# A nanobody against a SpoVT-AbrB domain-containing protein

Let's begin with an isoleucine. It sits near the start of a helix on our target, a SpoVT-AbrB domain-containing protein from Thermoprotei, and side chains from all three CDRs of a nanobody gather around it. The structures and binding outcomes we discuss are all computed, not measured.

Here is the target: MKAIVKVDGKGRITIPLYIRESIGLEPDSYVEVEVIEGGKELRLRPIAKSDEVLADLTVELHSINDLHKLIDEVVREGADIKLLKCRSLNEERYSCTITIGVIDVELVEILRSTLSKARLPISSINIISRRLRL

And here is the starting nanobody, numbered sequentially rather than by an antibody scheme: EVQLVESGGGLVQPGGSLRLSCAASGFTVSSAAMAWFRQAPGKEREFVAESKRSGRTSYGASVVGRFTMSRDDSKNTVYLQMNSLRAEDTAVYYCAAWVLRSSGWEYLYWGQGTLVTVSS

Structure prediction before any mutation:
């Protein structure tokens, strides 16, 4: 399965829908990009394992200590951290989204409860379906 | 390109004092939240102190009243003054920075740490 795509002025490409569907690459999902073949080729792999569900957890944080606690609680519960992105809301407030991989989706609710008890309440959860077809 | 280099660790007797430094490069400390953490052997990493972008400082319960964090913007450096040291303060001390990059995202960076040993 092959396609010819144009690289734009900012180095972006559009992966055709039929290719994205064949590998289970959904909107807002994540890929690992690896240079291979002596630096002439790229390999793109979805970062979720085949039996893993990805979830985005959004938490408002107020300190570096809060961020450290968030990471520790997620790792302690056995979730695999794929990505962490934060934006400042002001000089003392941050909105952070942590993307985790879990084999059992019930772990997301366990994390919600654990984080709430640690005073890190989740403001939103988005379960990222690995692959859905009608 | 972002680096944090801790220094000033060493051996000190209980009740003594020590000042740690964290020299930053690749960003300006005045525009970042800066923090100190420590990790004793076999223990989880523990929060010590933070200086927020606002300039507000906060401290871990185990060190409040004994440790003081400060910045020197002209040297792009943060400090941790540690007074009334106890054996329980023995740990590797890490500098951390929460840095806003041109992408608009905040990134967390860590130094490699400096060892503090408080020995009677």

That isoleucine is the target's Ile64. The site extends along its helix and across to the strand and loop running from Leu83 to Tyr94. Each candidate makes substitutions in the template, our best binder so far.

## CDR2 and the start of the helix

We start with E50L, S54R and G104A, a variant predicted to associate far less readily than the template. In the binder's CDR2, Glu50 hydrogen-bonds to the target's Ile64 backbone and Ser54 to its Glu92. Leucine cannot make the former bond, but with no reliable model of this complex, we cannot assign blame.

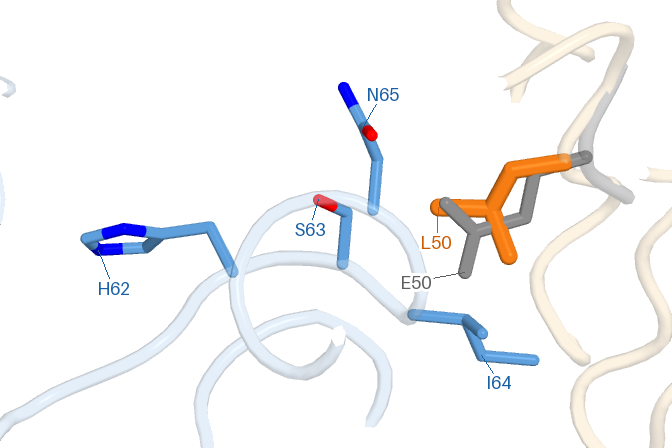
E50L on the template's pose near target Ser63 and Ile64, with the old side chain gray, the new one orange and target residues blue. Each close-up shows one of several predicted models, with close polar atoms joined by dashes; the discussion ignores those that don't recur across predictions.

For E50P, W98N and G104S, the takeaway is that predicted binding deteriorates sharply. The binder's Trp98, in CDR3, lies against a broad target patch including Leu61, Ile64, Leu67 and Tyr94. A small polar asparagine probably cannot cover it, although Glu50 is lost here too.

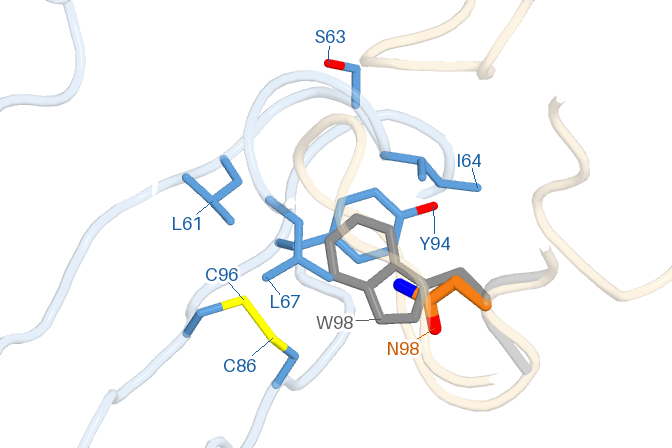
W98N on the template's pose, beside target Leu61, Ile64, Leu67 and Tyr94.

The binder with E50R, A96E and L108A should bind far less avidly, by prediction. It reverses the charge at position 50, puts an acid near target Ile64, and trims the CDR3 leucine that touches target Leu67. Any of these could be responsible.

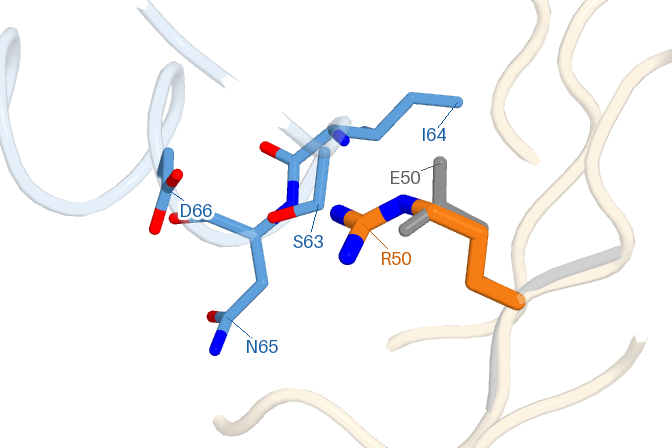
E50R on the template's pose, near target Ser63, Ile64 and Asn65.

Together, E50D, R56L and G104N are predicted to strongly disfavor complex formation. Aspartate keeps the charge but may not reach the target's backbone, and leucine gives up the salt bridge between binder Arg56 and target Glu92.

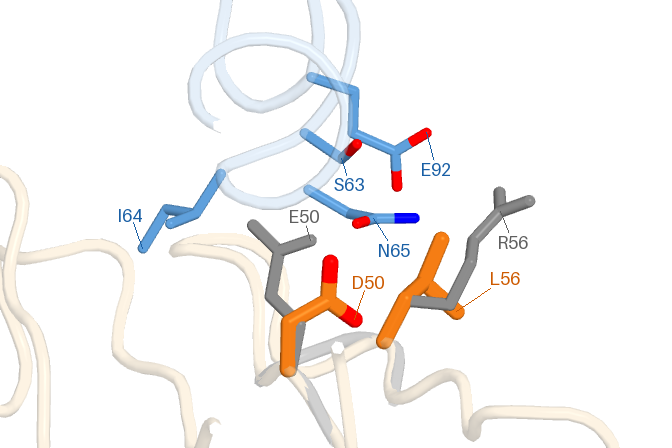
E50D and R56L on the template's pose, with target Ile64 and Glu92.

## Around the rim of the site

Next come S54K, R56Y and W105L, which the prediction classes as affinity-reducing. Both CDR2 residues that bond to target Glu92 change, as does the CDR3 tryptophan lying along target Lys85 to Arg87. No trustworthy pose emerges to separate these effects.

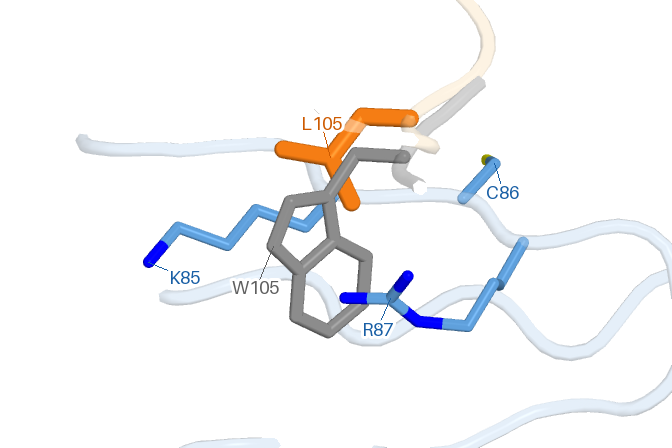
W105L beside target Lys85, Cys86 and Arg87.

The binder bearing L108Y alone is predicted to engage the target far less tightly than the template does. Leu108 rests on Leu67 of the target's helix, and I would infer that a large, rigid ring with a hydroxyl fits poorly there.

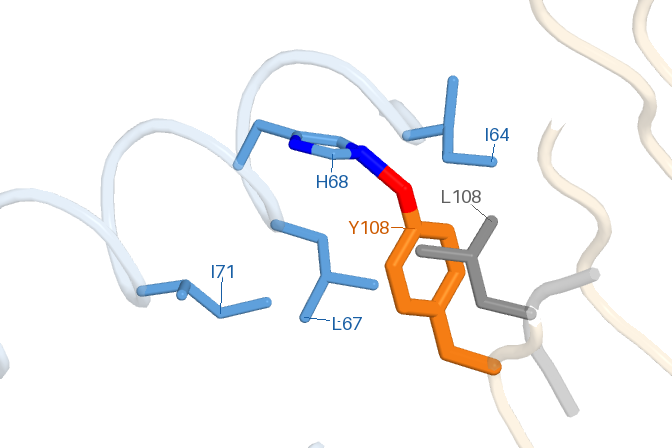
L108Y beside target Ile64, Leu67, His68 and Ile71.

The K52N variant is expected to associate far less readily. The binder's Lys52 hydrogen-bonds to the backbone of target His62 and lies against Glu92. Asparagine is shorter and neutral, so reach, charge or both probably matter.

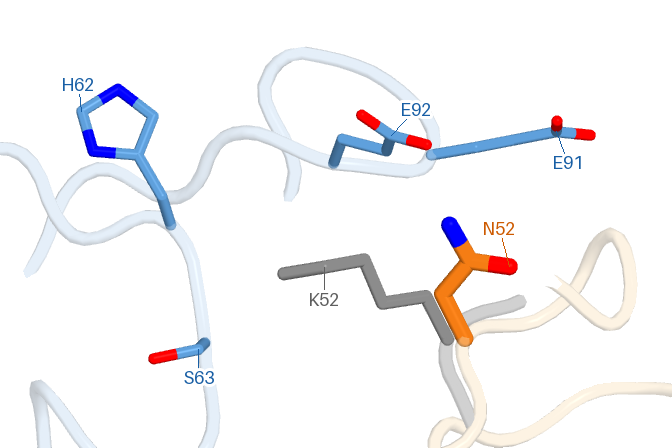
K52N on the template's pose, near target His62 and Glu92.

With E50Y, the message is that modelled binding falls steeply. Here position 50 changes on its own. Backbone NH groups at the start of a helix welcome a carboxylate, which may explain why glutamate suits target Ile64 and a bulky, neutral tyrosine does not.

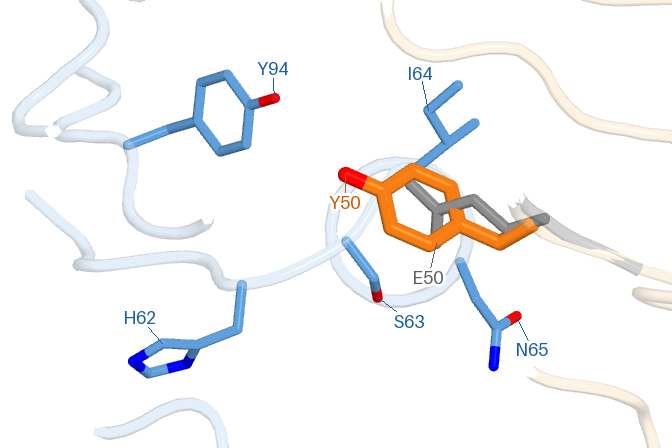
E50Y on the template's pose, near target Ser63, Ile64 and Asn65.

## CDR3 between strand and helix

Now take G104R, W105Y and Y107F, which should, in the model, bind more avidly than the template. Arg104 only grazes target Leu84. Tyr105 sits on Leu83, whereas the tryptophan lay along Lys85 to Arg87, and Phe107 meets Leu84 and Lys85, whereas the tyrosine had no consistent partner.

Meanwhile, binder Glu106 loses its backbone bond to target Cys86 and its contact with Arg87, and binder Arg45 stops leaning on target His68. CDR3 seems to shift toward the strand's leucines, though no single substitution can take the credit. This candidate becomes the template.

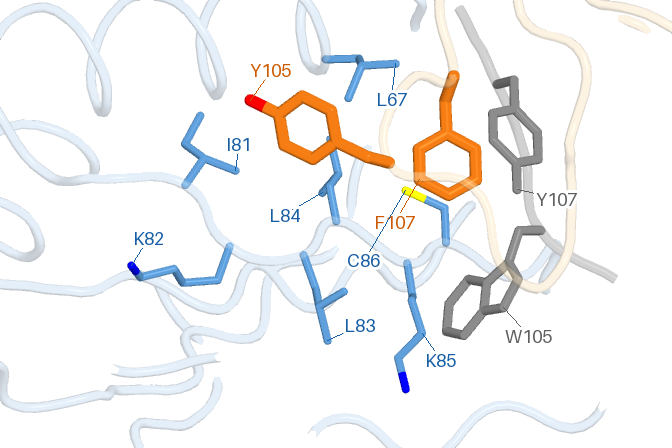
W105Y and Y107F near target Leu83, Leu84 and Lys85, with the earlier binder overlaid on the candidate's pose.

R53L, S102G and L108R likely weigh heavily against complex formation, the prediction says. Binder Arg53 hydrogen-bonds to target Ser88, Tyr94 and the Asn90 backbone, which a leucine side chain cannot do. Arg108 also brings a charge toward target Leu67, while Ser102 has no regular contact to lose.

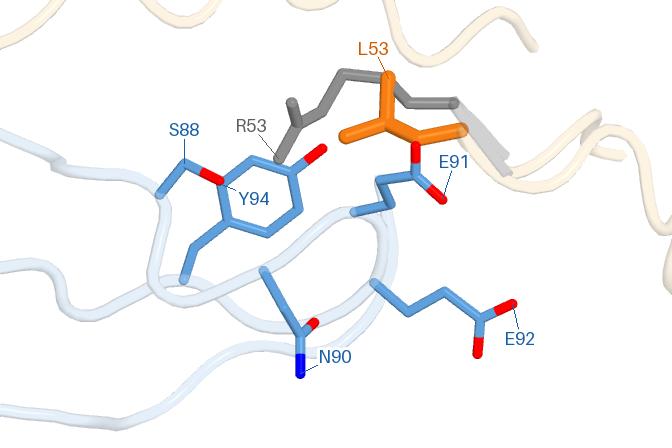
R53L on the template's pose, near target Ser88, Asn90 and Tyr94.

We can classify S54A, A97L and L108P as strongly affinity-reducing in the computation. Alanine drops the hydrogen bond to target Glu92, leucine adds bulk near Ile64, and proline may distort CDR3 where it meets Leu67 and His68. Their shares are unknown.

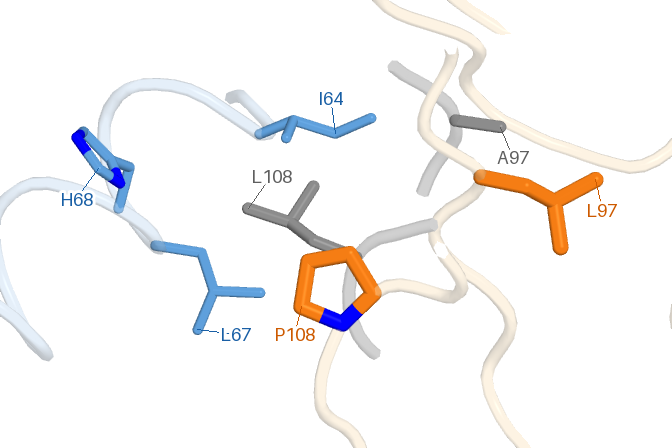
L108P and A97L near target Ile64, Leu67 and His68.

The binder bearing L108I is predicted to engage the target more tightly than the template does. Isoleucine keeps leucine's contacts with target Leu67 and His68 and adds Ile64. The two are the same size, so branching closer to the backbone probably fits this helix face better. We carry it forward.

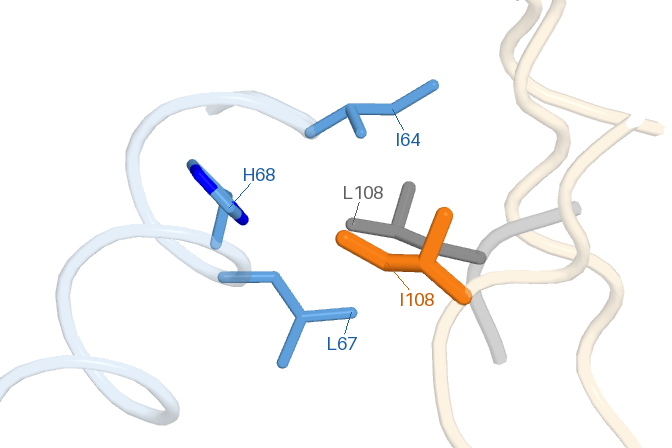
L108I beside target Ile64, Leu67 and His68.

The variant with R56K, R101G and R104W is computed to associate more readily. Where Arg104 only brushed the target, Trp104 rests on Leu83 and makes a backbone hydrogen bond to Lys85. Binder Glu106 also gains contact with target Leu84.

Lys56 gives up the salt bridge to target Glu92, and position 101 has no lasting contact before or after. Better packing on the strand is a plausible explanation, but the tryptophan is not tested alone. All three substitutions enter the template.

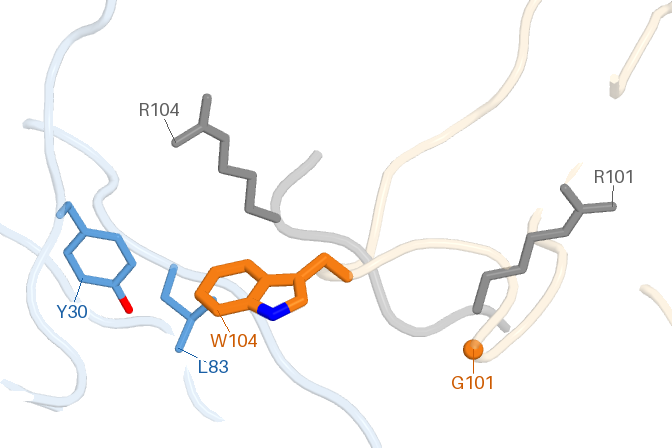
R104W and R101G with target Tyr30 and Leu83, the earlier binder overlaid on the candidate's pose.

## The surroundings of Ile64

For A35R, R53K and W98V, the upshot is that predicted binding deteriorates greatly. Arginine replaces a small CDR1 residue touching target Ile64, lysine offers fewer hydrogen-bonding options than Arg53, and valine covers much less than Trp98. Each is a plausible cause.

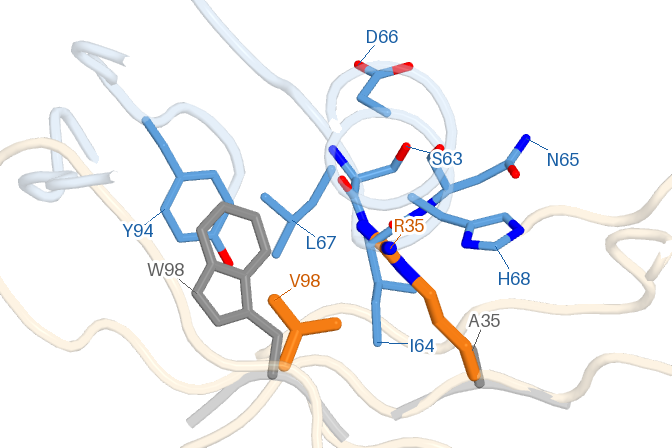
W98V and A35R on the template's pose, near target Ile64, Leu67 and Tyr94.

The binder with E50R, K52A and A96T is expected to bind far less avidly. It removes both CDR2 side chains that bond to the target's backbone at His62 and Ile64. That agrees with the single substitutions at those positions, although Thr96 may contribute.

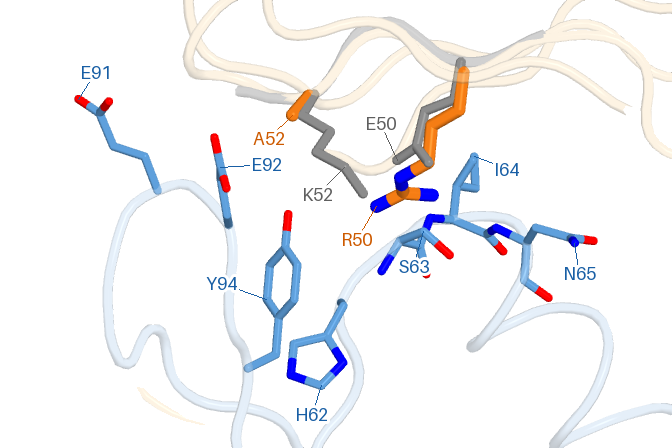
E50R and K52A on the template's pose, near target His62, Ile64 and Glu92.

## What this target wants

The best design carries R56K, R101G, G104W, W105Y, Y107F and L108I, and is predicted to bind far better than the start: EVQLVESGGGLVQPGGSLRLSCAASGFTVSSAAMAWFRQAPGKEREFVAESKRSGKTSYGASVVGRFTMSRDDSKNTVYLQMNSLRAEDTAVYYCAAWVLGSSWYEFIYWGQGTLVTVSS

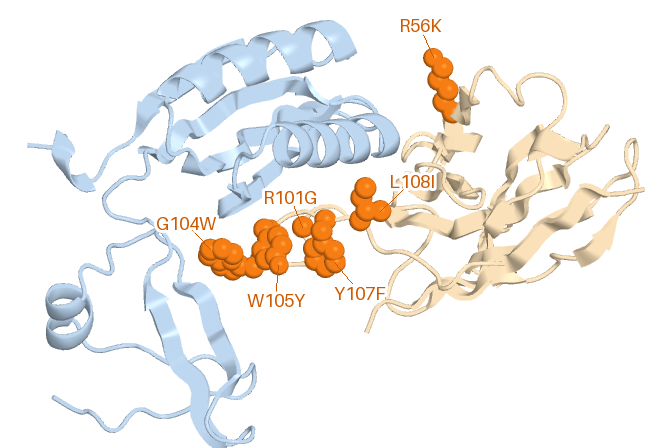
The final complex, with the target pale blue, the binder pale orange and side chains that differ from the start as orange spheres.

The predictions favor a hydrophobic center around the target's Ile64 and Leu67, with binder Trp98 covering the broad patch, a small Ala35 beside it, and isoleucine at 108. Framework residues Phe37, Phe47 and Trp110 line the helix, and Glu44 pairs with target Arg76.

In CDR2, they favor keeping Glu50 and Lys52 for the target's backbone, Arg53 for Ser88, Asn90 and Tyr94, and Ser54 for Glu92. The evidence is most direct for positions 50 and 52, while the salt bridge from position 56 appears dispensable.

Along the target's strand, they favor Trp104 against Leu83, with the Glu106 backbone paired to Leu84. Tyr105 and Phe107 remain, but are not among the final model's main contacts.

Finally, the predictions argue against replacing Glu50, shortening Lys52 or putting tyrosine at 108. On the weaker evidence of combined substitutions, they also discourage shrinking Trp98 or crowding the target's Ile64 with bulky or charged side chains.